# Designing a minibinder against a putative cell wall hydrolase

The target is a putative cell wall hydrolase from a viral metagenome, possibly a single domain of it.

Target sequence: MLQPGTILADELDDISVAKTIAGEAIGEGYVGMYAVACVIQNRMIKSSMSKRPILRPVEVTRVGFYGKDNKVALRGYLKAKKALLKLVYTLNRLELKDITGGATHFENVEAYGRPRWSKNMIITCKIGRHTFFKIRERS

Starting binder: MSRKERRLLRAYKILMDRIEELLEELQRSKPSGSKEIIIRVLELFQRAVNAYEAREPKGLKEARKELRKIREELERLEEEAKR

Predicted structure:
């Protein structure tokens, strides 16, 4: 199950990723959900460069994402299923044009305050109620 | 379903297909398709969904006009990139 492109095994994983994106950002509209997908993609890219594990989107969403087990996430997924699955298809191929400025983290700062993990990170943008962050890079 | 409702649904489905097609094109294009245009297309997608759910034909018409404007902007940017 580590090989990309196993269609039958991947359908459940795609649904899990789509539900996660909905649970994080359905209230932010399609722009917000696309932005969360960009964060997932940026983490996949960064992981493959830094530690050389090949991460799939579903593996990225297992850490620090809460949305897939939420009843709101299920309703959002069902309402937006077609668009979300197309988004996940594009994400699986690493083909999203990033709108987040390279963000690997986000938080609803208005609701939860600025997290301590973001203290030394760069704010890249705000989309809906989410603030997006990236790690400072040393050249 | 009434005749007017059927016409509205058909207009909506056609519009949504065109918006999705544009988004796919932008994801495959070379770097000239800035993130600002992608955001405009995603906002247009949401606006079209909202207009149909509200059964507002005028909202779908305005969304169709905006799609044309985005297409024209992309053509202009592509012409500028050739120079």
């Amino acid at each position: 199950m580590l090989q990309p492109g196993t269609i039958l095994a991947d359908e459940l994983d795609d649904i899990s990723v789509a539900k996660t994106i909905a649970g994080e950002a359905i209230g932010e509209g399609y722009v917000g959900m696309y932005a969360v997908a960009c964060v997932i993609q940026n983490r996949m890219i960064k992981s493959s460069m830094s530690k050389r594990p090949i991460l799939r989107p579903v593996e990225v969403t297992r850490v620090g994402f809460y949305g897939k087990d939420n009843k709101v996430a299920l309703r959002g997924y069902l309402k937006a299923k077609k668009a979300l699955l197309k988004l996940v298809y594009t994400l699986n191929r690493l083909e999203l044009k990033d709108i987040t400025g390279g963000a690997t983290h986000f938080e609803n700062v208005e609701a939860y305050g600025r997290p301590r993990w973001s203290k030394n990170m760069i704010i890249t943008c705000k989309i809906g109620r989410h603030t997006f962050f990236k790690i400072r890079e040393r050249s | 379903m009434s005749r007017k409702e059927r016409r509205l649904l058909r207009a909506y489905k056609i519009l949504m297909d065109r918006i999705e097609e544009l988004l796919e094109e932008l994801q495959r294009s070379k770097p000239s398709g800035s993130k600002e245009i992608i955001i405009r297309v995603l906002e247009l997608f949401q606006r079209a969904v909202n207009a149909y759910e509200a059964r507002e034909p005028k909202g779908l018409k305005e969304a169709r006009k905006e799609l044309r404007k985005i297409r024209e902007e992309l053509e202009r940017l592509e012409e500028e990139a050739k120079r």

All structures and binding effects here are computed predictions, not experimental findings.

## L26F

Predicted affinity for L26F: severely compromised. Leu26, on the binder's first helix, only grazes target Lys97, and with phenylalanine no reliable complex emerges. A rigid ring may not fit here.

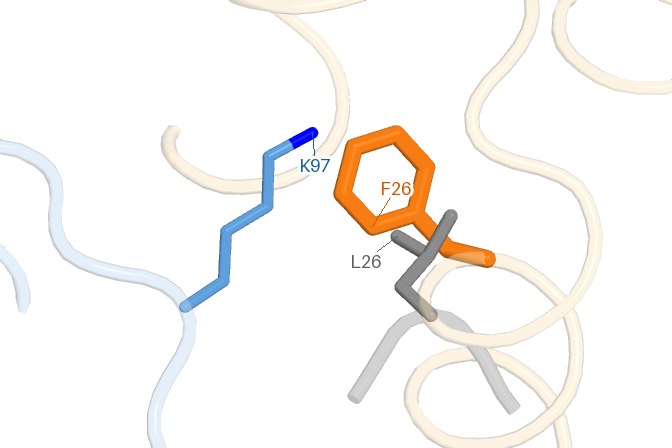
L26F near target Lys97, with the old side chain gray, the new one orange and target residues blue. Only one of the repeated predictions is pictured each time, with dashes for its possible hydrogen bonds; the text counts only contacts that most of the models share.

## Q27Y + K35F

Relative to the baseline, modelled binding deteriorates sharply with Q27Y + K35F. Binder Gln27 hydrogen-bonds to target Tyr34 and rests against Thr90, while Lys35, on the second helix, meets target Ile99. The candidate has no dependable placement, and neither substitution can be blamed individually.

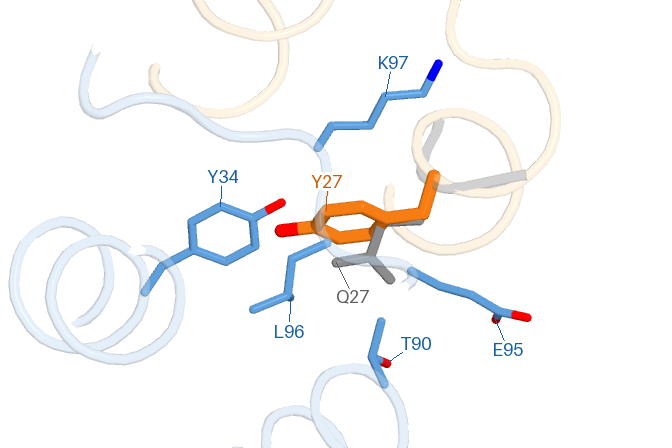
Q27Y beside target Tyr34, Thr90 and Lys97, with the candidate overlaid on the earlier pose.

## L26Y

With L26Y, expected binding goes far down. Again the light touch on target Lys97 gives way to an uncertain complex. Tyrosine's hydroxyl offers no rescue, suggesting that ring bulk is the shared problem.

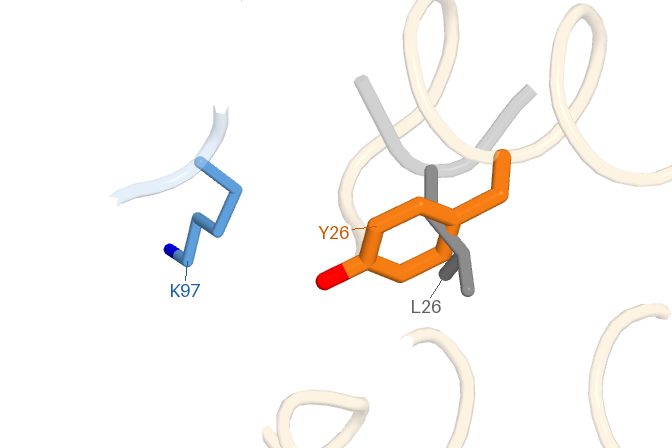
L26Y near target Lys97.

## I38W

Computed affinity for I38W: badly compromised. Binder Ile38 nestles among target Tyr34, Lys97 and Ile99. Tryptophan probably overfills that space, though the model is too uncertain to show how.

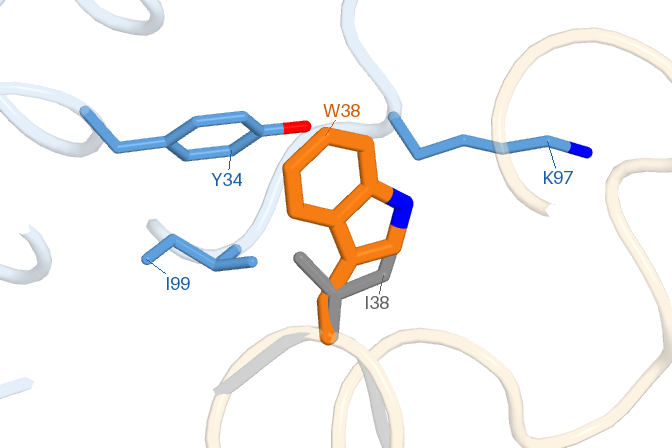
I38W among target Tyr34, Lys97 and Ile99, with the candidate overlaid on the earlier pose.

## Q46M

Against the baseline, Q46M greatly weakens predicted binding. Binder Gln46 lies against target Tyr30 and hydrogen-bonds to its backbone. Methionine has similar reach but lacks the amide, which may be why no convincing complex forms.

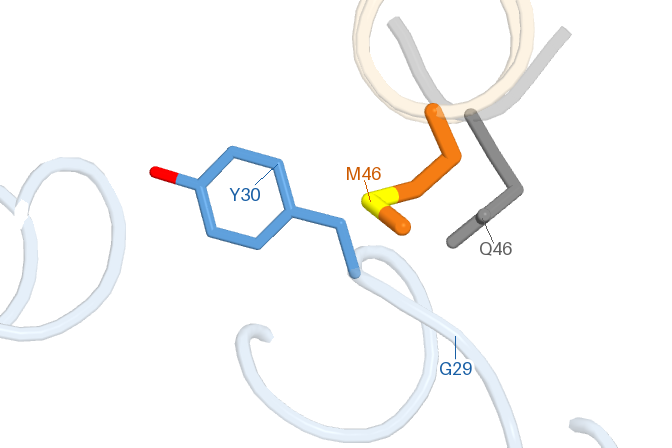
Q46M beside target Gly29 and Tyr30.

## Q27N + F45L

Modelled binding goes up with Q27N + F45L. The shorter Asn27 keeps glutamine's contacts with target Tyr34 and Thr90 and adds a hydrogen bond to the Lys97 backbone. Leu45 stays against target Tyr30 but gives up Ala83, and binder Val49 now meets Tyr30 too. The credit can't be divided, and both substitutions enter the baseline.

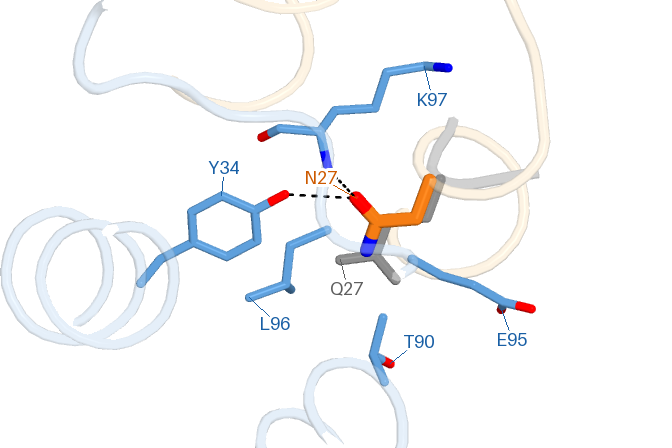
Q27N among target Tyr34, Thr90 and Lys97.

## M16E + N27H

Predicted affinity for M16E + N27H: improved. Binder Met16 has no lasting contact, whereas Glu16 forms a salt bridge with target Lys82. His27 loses the Lys97 backbone bond but keeps the hydrogen bond to target Tyr34, and its ring lies against Tyr34, Thr90 and Leu96.

Elsewhere, binder Glu20 loses its bridge to target Lys86, and Ile38 leaves target Ile99. Either substitution could drive the gain, and both carry forward.

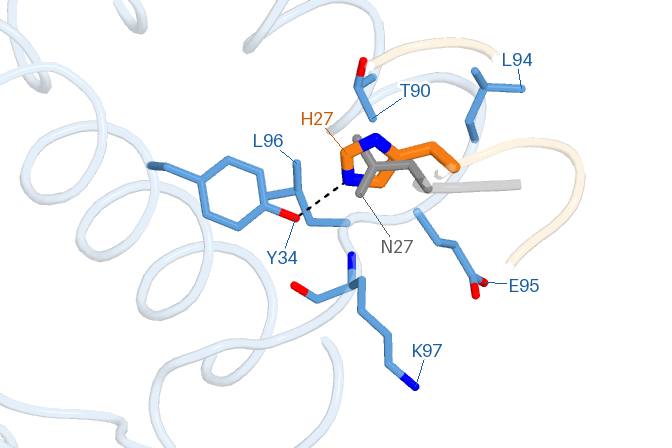
N27H among target Tyr34, Thr90 and Leu96.

## V49H

Relative to the baseline, computed binding improves with V49H. Valine reaches only target Tyr30, while the larger histidine also reaches Lys79, plausibly extending the interface.

Farther away, binder Arg28 gains a hydrogen bond to target Tyr89 and contact with Leu94. The salt bridges from binder Glu16 and Glu53 drop out, as does binder Leu42's contact with Tyr30. His49 joins the baseline.

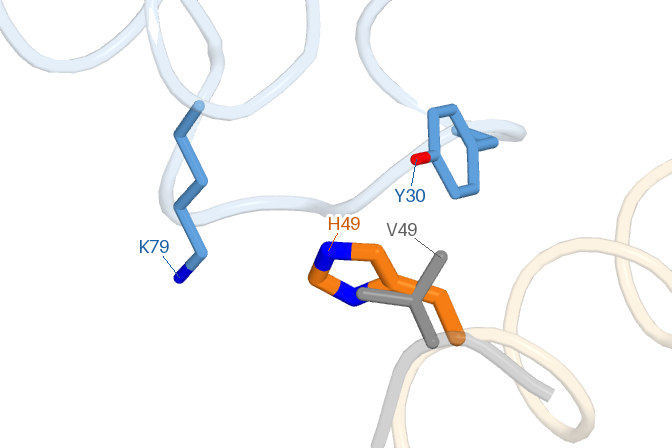
V49H beside target Tyr30 and Lys79.

## L42F

With L42F, expected binding plunges. Binder Leu42 sits against target Val31 and Tyr34, and phenylalanine trades Val31 for Tyr30. Binder His49 loses Tyr30 and Arg28 loses its target contacts, so the ring may be crowding a snug site.

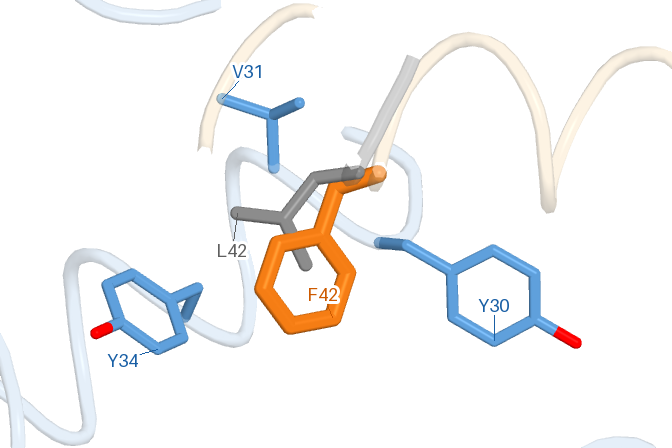
L42F among target Tyr30, Val31 and Tyr34.

## K35A + L45T

Modelled affinity for K35A + L45T: compromised. Binder Ala35 still meets target Ile99, and Thr45 still meets target Tyr30, but Arg28 disengages. Smaller side chains may bury less surface, although their separate effects are unknown.

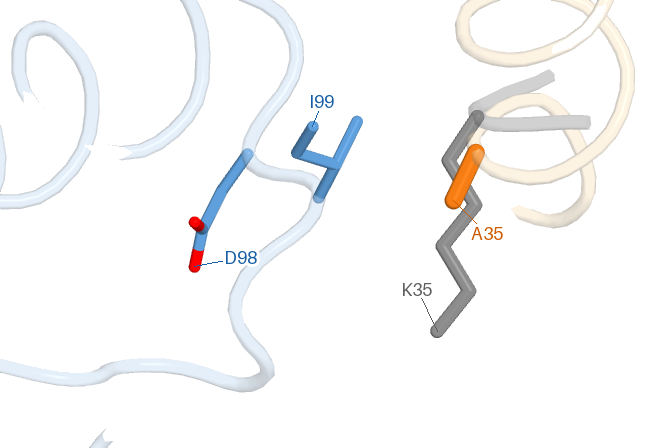
K35A beside target Asp98 and Ile99.

## H27L

Against the baseline, predicted binding deteriorates with H27L. Leucine touches target Leu96 and Lys97 but abandons Tyr34 and Thr90, and its side chain cannot hydrogen-bond. New salt bridges from binder Glu20 don't compensate, which suggests that the polar link to Tyr34 matters.

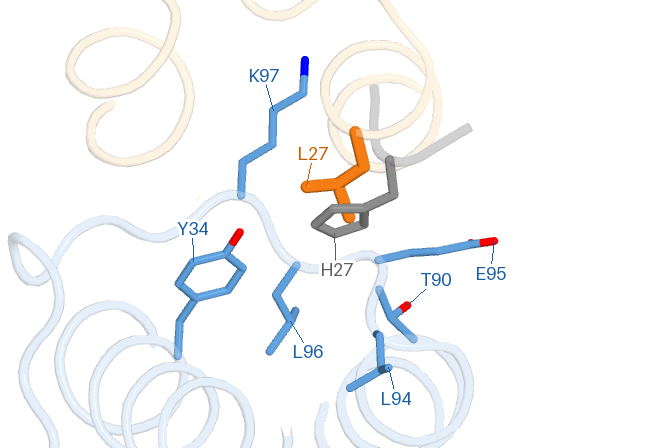
H27L among target Tyr34, Thr90, Leu96 and Lys97.

## E43M

Computed binding goes down with E43M. Both side chains merely brush target Val31, so local contacts don't explain the drop. Binder Arg28 does lose target Tyr89 and Leu94, but the connection is unclear.

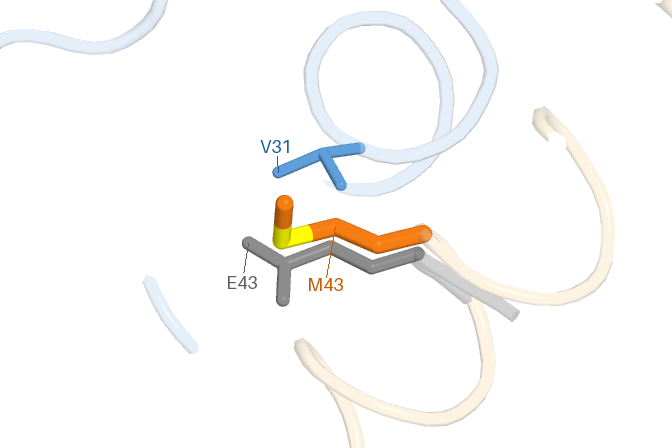
E43M near target Val31.

## H27R + L45V

Expected affinity for H27R + L45V: heavily compromised. Binder Arg27 lies along target Leu94 and Glu95, leaving histidine's site and the Tyr34 hydrogen bond, while Val45 keeps target Tyr30. Binder Asp17 and Glu24 also lose their salt bridges to target Lys82 and Lys86. Arginine may be too long, but valine could contribute as well.

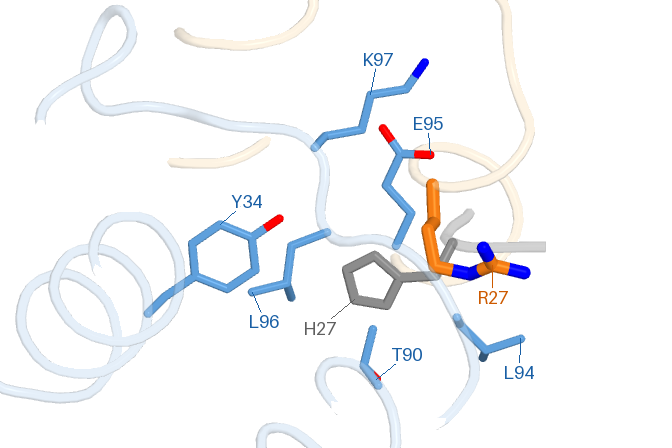
H27R among target Tyr34, Leu94 and Glu95.

## D17W

Relative to the baseline, D17W makes modelled binding much weaker. Binder Asp17 pairs with target Lys82, whereas tryptophan finds no stable partner. Binder Glu16 and Glu20 pick up bridges to that lysine without rescuing the candidate, so the acid's exact placement may matter.

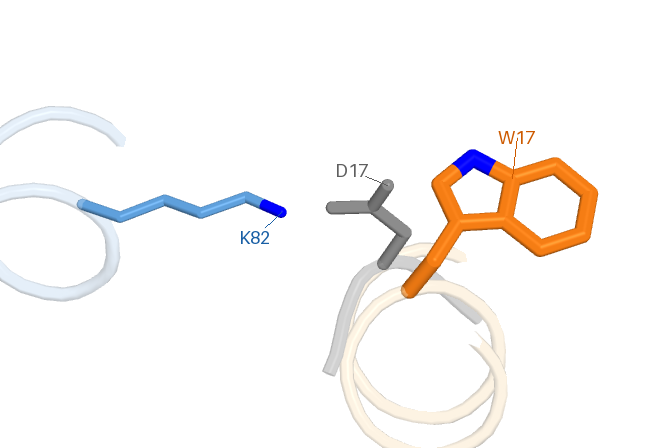
D17W near target Lys82.

## L45F + H49V

Predicted binding falls with L45F + H49V, which restores two starting residues. Binder Phe45 regains target Ala83, while Val49 keeps target Tyr30 but loses Lys79. This fits histidine's earlier advantage, without settling the preference at position 45.

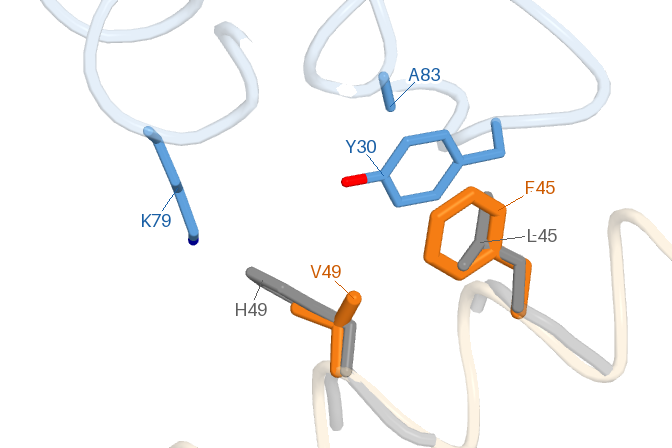
L45F + H49V beside target Tyr30, Lys79 and Ala83.

## E20L

Computed affinity for E20L: improved. In the baseline, binder Glu20 rests against target Lys86 without a salt bridge. Leucine instead settles against target Lys82 and Ala83. Lysine's hydrocarbon stem and alanine's methyl group likely make a good nonpolar seat. Leu20 is carried forward.

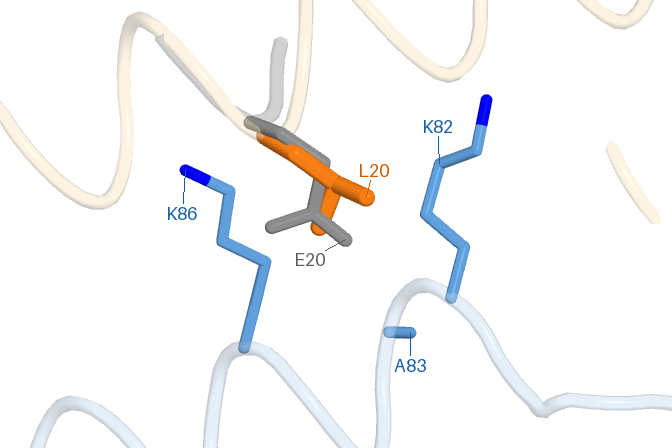
E20L beside target Lys82, Ala83 and Lys86.

## L20K

Against the baseline, expected binding deteriorates steeply with L20K. Lysine only skims target Lys82 and Ala83, the binder shifts, and its Glu16 and Arg28 lose contacts. Weaker nonpolar packing and repulsion from the target's lysines are both plausible causes.

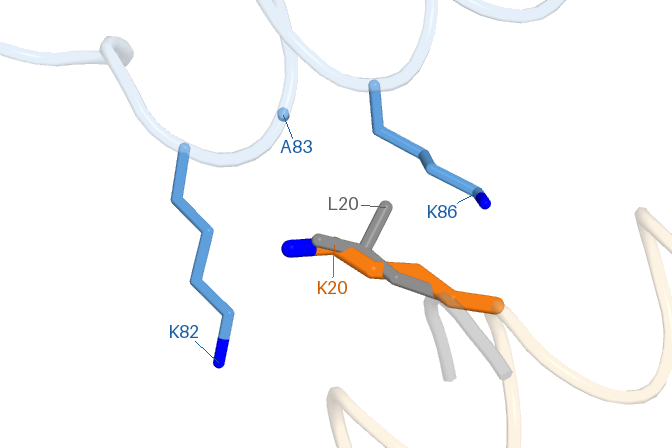
L20K beside target Lys82, Ala83 and Lys86.

## Q46F

With Q46F, modelled binding drops a long way. Phenylalanine loses the hydrogen bond to the target's Tyr30 backbone and holds no contact of its own. Binder Glu24 loses its bridge to target Lys86, and Arg28 lets go too. As with methionine, the missing amide is a likely cause.

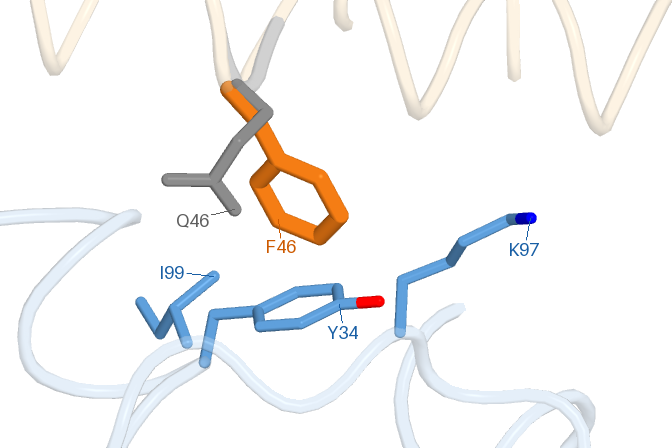
Q46F with target Tyr34, Lys97 and Ile99, the old binder overlaid on the new pose.

## The resulting design

The best design is the E20L candidate, which differs from the start by M16E + E20L + Q27H + F45L + V49H. It is predicted to bind far better than the starting binder, with a confidently modelled interface.

Final binder: MSRKERRLLRAYKILEDRILELLEELHRSKPSGSKEIIIRVLELLQRAHNAYEAREPKGLKEARKELRKIREELERLEEEAKR

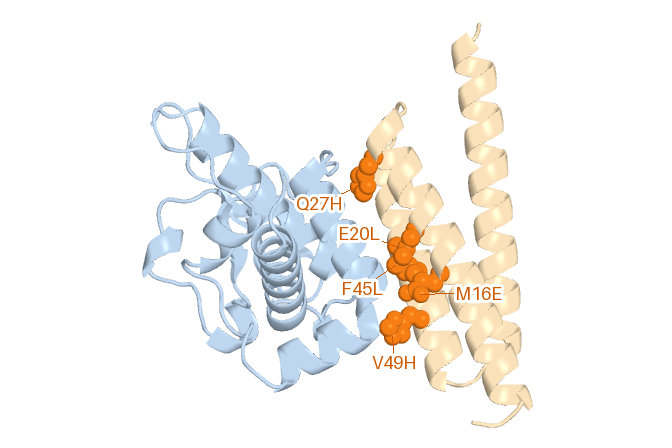
The final complex, with the target pale blue, the binder pale orange and side chains that differ from the start as orange spheres.

## What this target wants from a binder

The predictions favor moderately sized aliphatic residues at the center: binder Ile38 and Leu42 against target Tyr34, with Ile39 on Ile99. Around target Tyr30, they favor binder Gln46 bonding to the backbone and His49, which in the final model hydrogen-bonds to Tyr30 and reaches Lys79. Binder Leu45 also sits here, though it is never varied alone.

On the first helix, they favor a compact hydrogen-bonding residue at 27, such as histidine, facing target Tyr34. Binder Arg28's contacts with target Tyr89 and Leu94 vanish in many weaker candidates, though their role is only inferred. Near the target's lysines, the preferred arrangement is nonpolar Leu20 flanked by acids, with Asp17 pairing with Lys82 and Glu24 with Lys86.

The predictions argue against the aromatic substitutions tried at binder positions 17, 26, 38 and 42, nonpolar replacements for His27 or Gln46, methionine at 43, and lysine at 20.